Interviewer: The target is a nuclear transport factor 2 family protein from Pseudonocardiaceae, and the site is a mostly helical patch with adjoining loops. The binder is an antibody Fv, numbered sequentially along each chain.

The target sequence is: MTGPDAVSVLAGFYDSYRSRNWSELAERTGPDAVWRQAASLPWAGEWKGADGFAAMMARIAECATLTVTGNRSTALGADGVLVEVDATFTARTSGRSLDTRVLELYRVRDGLVDGADAFYLDTHALAGLLAESAGPR

The starting design is: VH: QVQLQQPGTELVKPGASVKLSCKASGYTFTRIPIHWVKQRPGQGLEWIGHIDPEDGETNYNEKFKRMATLTVDKSSSTAYMQLSSLTSEDSAVYYCARGFSSSSKNLAYWGQGTSVTVSS VL: EIQMTQTTSSLSASLGDRVTISCRASQDISIALNWYQQKPDGTVKLLIYYGVLLSSGVPSRFSGSGSGTDYSLTISNLEQEDIATYFCQQGQSEIFTFGGGTKLEIK

Here is the predicted structure of the unmutated complex.
């Protein structure tokens, strides 16, 4: 198919997310989409479909404020996108922050987002941040 | 844009049946379940059930199972709920609604509701 | 079935106030909690999905919080258009259940 390239497909998906248009986001999501998250984090596991993506984002928001300080998308052939995310996680319990980096390997199939695997620069540091009790360290 | 259109009012006699309609537009009707919700005057919301328009499969709240029947007409993109053997306790506003996706656990879009009055 | 309780059925507040509406589930619903606004004319709108996610067009003065069995909806800087009844609803089970509602009035 010579329709929108994978980067453009993913951009449309994230535009829907930023506008909080959950129905549009669902229409841009493949029926078998899955997001996979690192096992050591509170939002670990597989999150299926558009509903799973929303649940995953809500679980992250429960634990931390995520501030994206930079990102870059690179096409991986016709069917994939590497997203390089520079992020600051601020733990809700302690108010402490970690500047870090996340790689997201997105899949695109039939013009729809099919999910992503997330890879964290330092899951140990992030898990430690989120496990800390309230108070400065 | 997603719309669910319902007639405004229905007046029925006790013991009768009524068939309420919900006409969907702005999306692919067969991809998203239609839910139905009851609200008695001045009271809260009660979930009645839902129907998958693709295959007609239904799931009902047990409280309503013996008096409510959900159907669809794919060709007109219309969902129906038939209410049988009505009593005054069935006087209520009846909403149709859908979630934002086929698997969602919410009711993102609502019809305006049909006010059903059961009186002799 | 999962019972949803909103112990406050009616609440009066002044314009500009910060208002918090509570909702409790009879068992852990794993943030599968939605908030709805019903205007006096009967119009119903989804405000919040999964406890914290705002729907399109919902002003940022609305926010949700909570986990497990205890959830809250907060309206900061209350406005006249916020006069409505607010319902929570759990989506954890196949049978959706709603809280009894909290009617918000402006003094």
């Amino acid at each position: 198919m010579t329709g929108p390239d994978a980067v453009s497909v993913l951009a449309g998906f994230y535009d829907s997310y930023r506008s909080r248009n959950w129905s549009e986001l669902a229409e841009r999501t493949g029926p078998d989409a899955v997001w996979r998250q690192a096992a050591s984090l509170p939002w670990a596991g597989e999150w299926k479909g558009a509903d799973g993506f929303a649940a995953m984002m809500a679980r992250i928001a429960e634990c931390a404020t995520l501030t994206v300080t930079g990102n870059r998308s690179t096409a991986l052939g016709a069917d994939g996108v590497l997203v390089e995310v520079d992020a600051t996680f601020t733990a809700r319990t302690s108010g402490r922050s970690l500047d870090t980096r996340v790689l997201e390997l997105y899949r695109v199939r039939d013009g729809l987002v099919d999910g992503a695997d997330a890879f964290y620069l330092d899951t140990h540091a992030l898990a430690g941040l989120l496990a800390e009790s309230a108070g400065p360290r | 844009q997603v719309q669910l259109q319902q007639p405004g009012t229905e007046l029925v006699k006790p013991g009768a049946s009524v068939k309420l309609s919900c006409k969907a537009s702005g999306y692919t009707f067969t991809r998203i379940p239609i839910h139905w919700v009851k609200q008695r005057p001045g009271q809260g919301l009660e979930w009645i059930g839902h129907i998958d328009p693709e295959d007609g499969e239904t799931n009902y709240n047990e409280k309503f199972k013996r008096m409510a029947t959900l159907t669809v007409d794919k060709s007109s993109s219309t969902a129906y709920m038939q209410l049988s053997s009505l009593t005054s306790e069935d006087s209520a506003v009846y909403y149709c609604a859908r979630g934002f996706s086929s698997s969602s656990k919410n009711l993102a879009y609502w019809g305006q509701g049909t006010s059903v009055t059961v009186s002799s | 079935e999962i019972q949803m309780t909103q112990t406050t059925s009616s609440l009066s507040a002044s314009l500009g106030d910060r208002v918090t509406i509570s909702c409790r589930a009879s068992q852990d619903i794993s943030i599968a909690l939605n908030w709805y606004q019903q205007k006096p004319d009967g119009t119903v709108k989804l405000l919040i999905y999964y406890g914290v996610l705002l729907s399109s067009g919902v002003p940022s003065r609305f926010s949700g919080s909570g986990s497990g069995t205890d959830y809250s909806l907060t309206i900061s800087n209350l406005e006249q258009e916020d006069i409505a009844t607010y319902f929570c609803q759990q989506g954890q089970s196949e049978i959706f259940t709603f809280g009894g509602g909290t009617k918000l009035e402006i003094k």

How do they meet?

Designer: Light CDR-L2 and nearby framework cover target Arg20, Trp22 and the helical face from Asp51 to Glu62, while heavy CDR-H3 meets target Trp22 and Ser23. Every structure, gain, loss and neutral result here is computed, not measured.

Interviewer: Each candidate is compared with its parent, the best design so far. What does light Val52→Pro do?

Designer: This CDR-L2 valine rests against target Ala58. The predicted effect is strongly negative. No reliable pose emerges, perhaps because proline's constrained backbone distorts a loop rich in contacts.

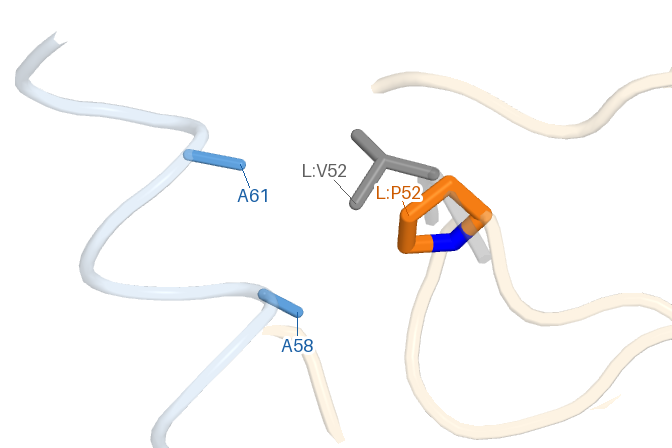
Light Val52→Pro, with the old side chain gray, the new one orange, and target Ala58 and Ala61 blue. Throughout, dashed lines are the polar contacts of just the one model drawn; the discussion ignores those that don't recur across predictions.

Interviewer: And light Ser30→Ile?

Designer: The serine, in CDR-L1, grazes target Arg59. Predicted binding is reduced. Isoleucine finds no stable contact, and a hydrocarbon probably offers little to that charged neighbour.

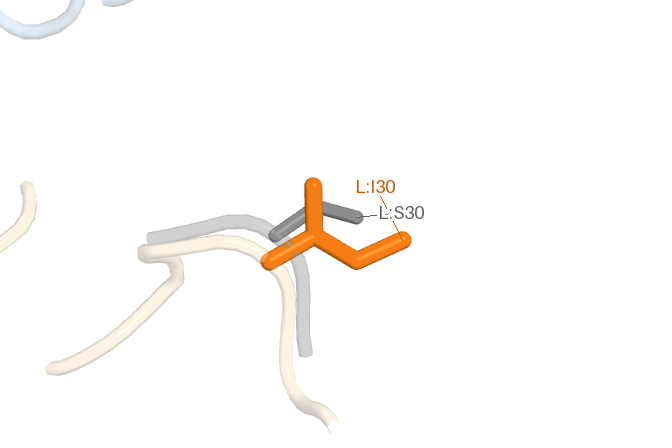
Light Ser30→Ile, with no target residue near enough to draw.

Interviewer: What about heavy Phe100→Leu?

Designer: This CDR-H3 ring lies against target Trp22 and Ser23. The candidate is a much poorer predicted binder, with no dependable pose. Leucine is hydrophobic too, but may lack the broad, flat face that suits the tryptophan.

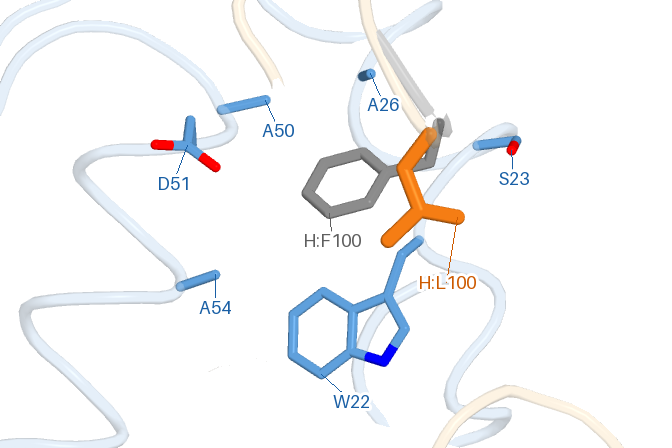
Heavy Phe100→Leu overlaid on the parent's pose, with target Trp22, Ser23 and their neighbours.

Interviewer: How does light Leu54→Met fare?

Designer: The CDR-L2 leucine leans on target Arg20, and its backbone hydrogen-bonds to target Trp22. Predicted binding is essentially unchanged, so the parent stays. Both contacts persist, and light Ser56 also settles against Arg20. Flexible methionine seems to fill the same role.

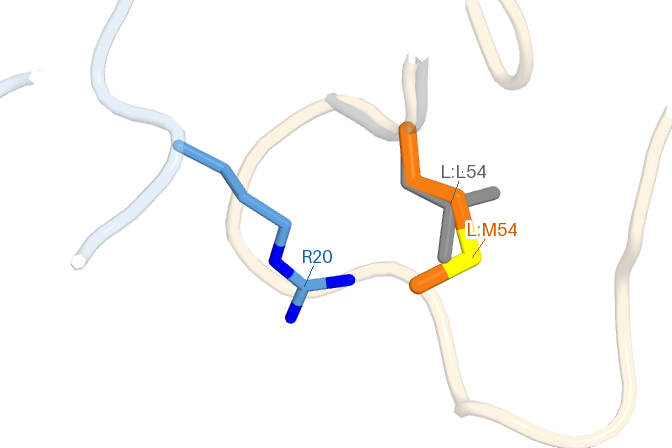
Light Leu54→Met beside target Arg20.

Interviewer: And next door, light Leu53→Tyr?

Designer: That leucine nestles among target Trp22, Ala54 and Ala58. Predicted binding is sharply reduced, and the pose becomes uncertain. The space probably cannot take a long ring with a polar tip.

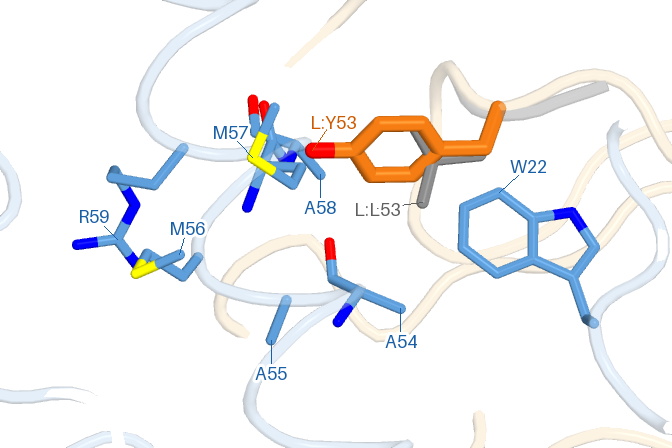
Light Leu53→Tyr overlaid on the parent's pose, with target Trp22 and Ala54 through Arg59.

Interviewer: What happens with heavy Ser103→Glu?

Designer: This CDR-H3 serine only brushes target Asp51. The predicted effect is roughly neutral, and the replacement is not kept. Glutamate's contact is just as marginal, which may explain why the like charges carry no evident cost.

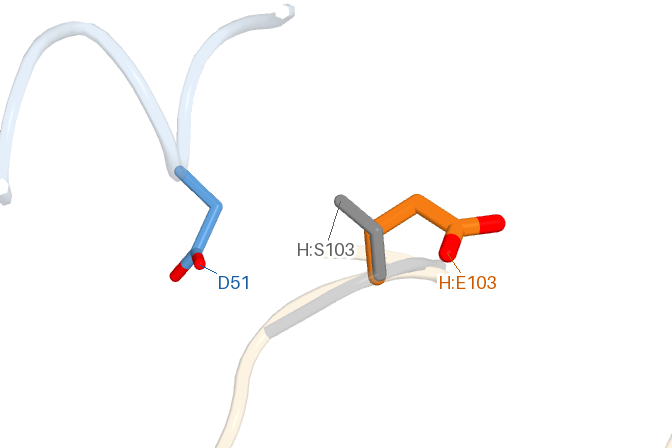
Heavy Ser103→Glu beside target Asp51.

Interviewer: And heavy Ser101→Leu?

Designer: Also in CDR-H3, this serine skims target Ala26. The predicted effect is strongly negative, leaving no trustworthy pose. So faint a contact doesn't explain that, though leucine might crowd the interface or reshape the loop.

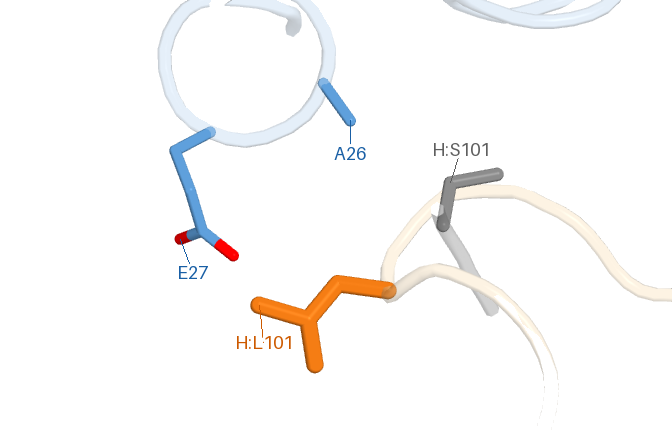
Heavy Ser101→Leu with target Ala26 and Glu27.

Interviewer: What does light Ser30→Asp do?

Designer: Again, the serine is just within reach of target Arg59. Predicted binding is improved, and this candidate becomes the parent. Aspartate forms a salt bridge with Arg59. Given the loss with isoleucine, complementary charge is the likely reason.

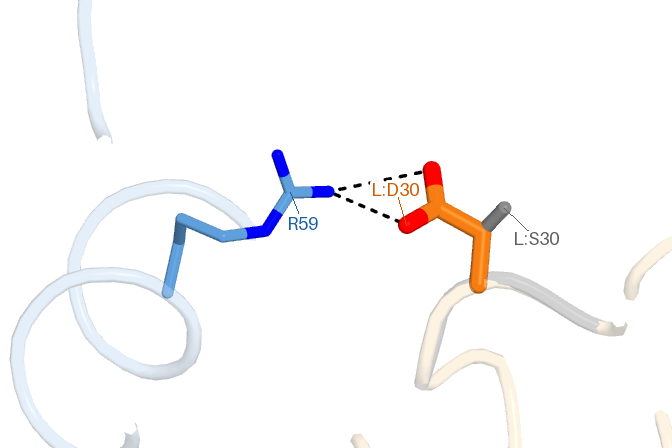
Light Ser30→Asp beside target Arg59.

Interviewer: How about heavy Arg98→Phe?

Designer: In the parent, this CDR-H3 arginine hydrogen-bonds to target Ser23. The candidate is a poorer predicted binder. Phenylalanine makes no lasting contact, and the backbone bond from heavy Phe100 to Ser23 also disappears. Arginine may both engage the target and position its own loop.

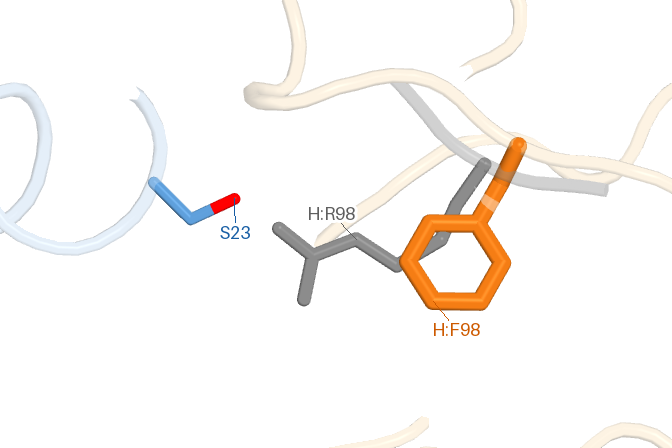
Heavy Arg98→Phe beside target Ser23.

Interviewer: And light Leu54→Phe?

Designer: Leucine touches target Arg20 and bonds through its backbone to target Trp22. Predicted binding is greatly reduced. Phenylalanine keeps both contacts, but the backbone of light Val58 loses its hydrogen bond to Arg20. A rigid ring may displace the arginine where pliable methionine does not.

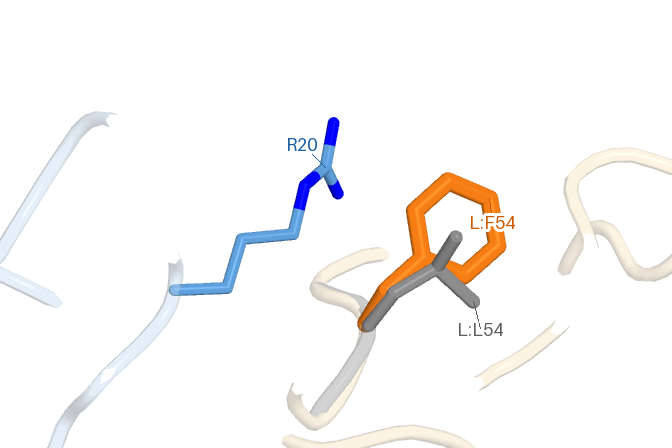
Light Leu54→Phe beside target Arg20.

Interviewer: What comes of heavy Phe100→Pro?

Designer: The phenylalanine sits against target Trp22 and Ser23, with that backbone bond to Ser23. Here the predicted effect is strongly negative. Proline retains only Trp22, while light Tyr49 loses its hold on target Asp51 and Ala54. Lacking a backbone NH and an aromatic face, proline plausibly unsettles contacts on both chains.

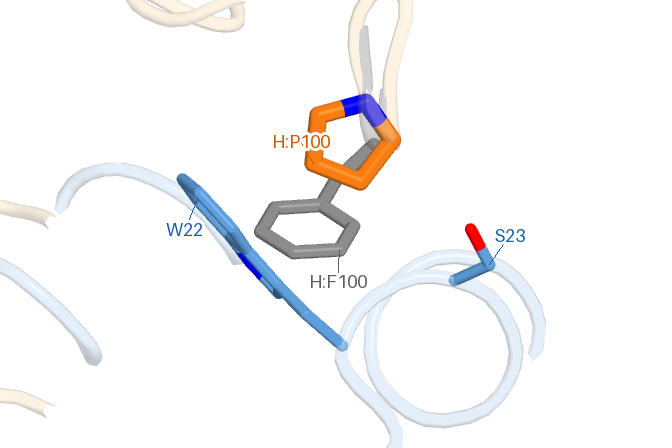
Heavy Phe100→Pro with target Trp22 and Ser23.

Interviewer: And heavy Phe100→Met?

Designer: The same contacts with target Trp22 and Ser23 are at stake. This is a far poorer predicted binder, and it cannot be placed with confidence. Together with leucine and proline, it suggests that hydrophobicity alone cannot substitute for the aromatic ring.

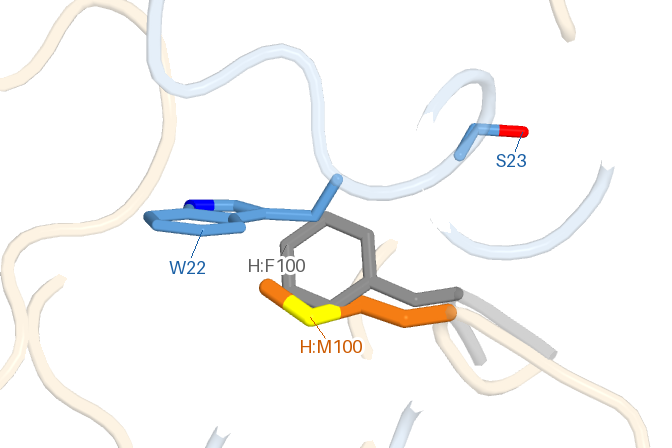
Heavy Phe100→Met with target Trp22 and Ser23.

Interviewer: What about light Ile31→Val?

Designer: This CDR-L1 isoleucine lies across target Ala58 and Arg59. The predicted effect is negative. Valine merely grazes target Glu62; one carbon smaller, it apparently cannot maintain that packing.

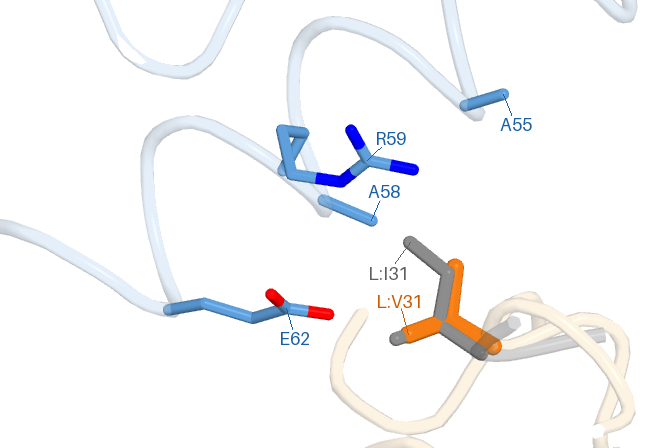
Light Ile31→Val with target Ala55, Ala58, Arg59 and Glu62.

Interviewer: How does light Val52→Trp fare?

Designer: Valine contacts only target Ala58. The candidate is a better predicted binder and takes over as parent. Tryptophan spans target Ala58, Ala61, Glu62 and Arg92, and light Ser67 now presses against Glu62. The large ring probably covers surface beyond valine's reach, without proline's backbone constraint.

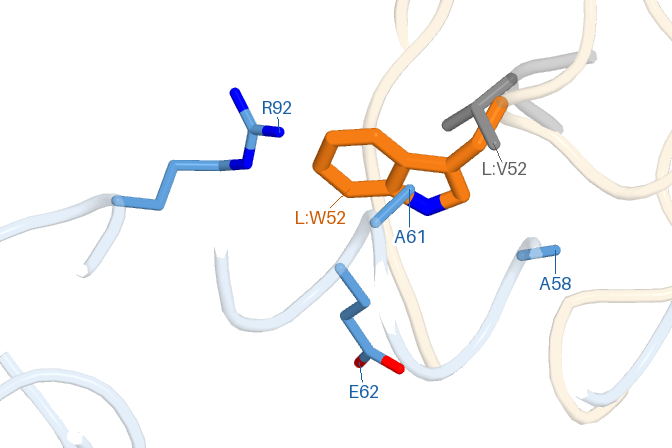
Light Val52→Trp with target Ala58, Ala61, Glu62 and Arg92.

Interviewer: And light Tyr49→Phe?

Designer: This framework tyrosine rests on target Trp22 and Ala54 and hydrogen-bonds to target Asp51. Predicted binding is improved, so the replacement is carried forward. Phenylalanine keeps the packing without the bond. Elsewhere, light Ser56 gains a hydrogen bond to the backbone of target Arg20, heavy Phe100 stops packing against target Ser23, and light Ser67 loses its bond to target Glu62. These mixed shifts don't clearly explain the gain; perhaps the hydroxyl costs more to bury than its bond repays.

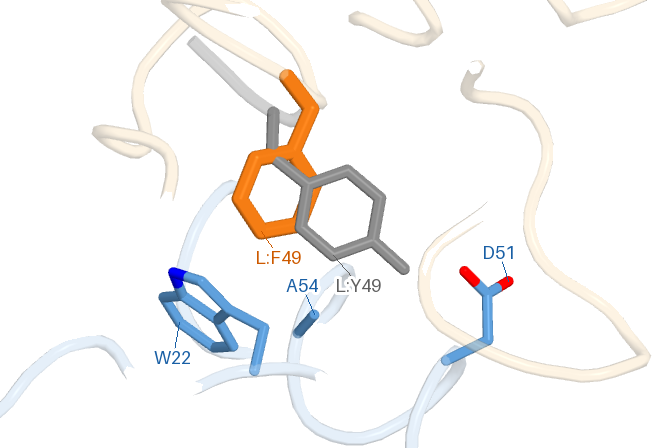
Light Tyr49→Phe with target Trp22, Asp51 and Ala54.

Interviewer: What does light Ile31→Trp do?

Designer: Isoleucine still covers target Ala58 and Arg59. Predicted binding is severely reduced, with no convincing pose. Tryptophan is probably too bulky where valine seems too small.

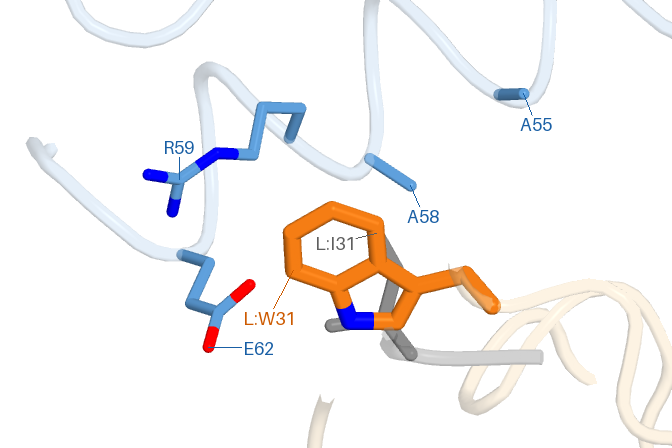
Light Ile31→Trp with target Ala55, Ala58, Arg59 and Glu62.

Interviewer: Which design comes out best overall?

Designer: The one carrying light Ser30→Asp + Tyr49→Phe + Val52→Trp, a far better predicted binder than the start, with a confidently modelled interface.

Its sequence is: VH: QVQLQQPGTELVKPGASVKLSCKASGYTFTRIPIHWVKQRPGQGLEWIGHIDPEDGETNYNEKFKRMATLTVDKSSSTAYMQLSSLTSEDSAVYYCARGFSSSSKNLAYWGQGTSVTVSS VL: EIQMTQTTSSLSASLGDRVTISCRASQDIDIALNWYQQKPDGTVKLLIFYGWLLSSGVPSRFSGSGSGTDYSLTISNLEQEDIATYFCQQGQSEIFTFGGGTKLEIK

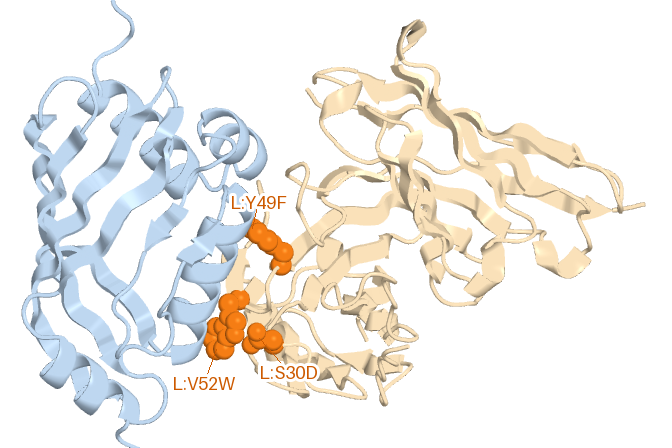
The whole final complex, with the target pale blue, the binder pale orange and the replaced side chains as orange spheres.

Interviewer: So what does this target want from a binder?

Designer: The predictions favor a closely fitted hydrophobic core around target Trp22, Ala54 and Ala58: phenylalanines at heavy 100 and light 49, leucine at light 53 and isoleucine at light 31. At the rim, they favor an acidic light 30 facing target Arg59 and a broad aromatic at light 52 reaching target Ala61, Glu62 and Arg92.

They also favor keeping heavy Arg98 near target Ser23, and leucine or methionine at light 54 beside target Arg20. Heavy Tyr109 and light Tyr50 hydrogen-bond to target Ser23 and Asp51 respectively, though no candidate tests them. The predictions disfavor proline at light 52 or heavy 100, aliphatic substitutes for heavy Phe100, leucine at heavy 101, and bulky rings at light 31, 53 or 54.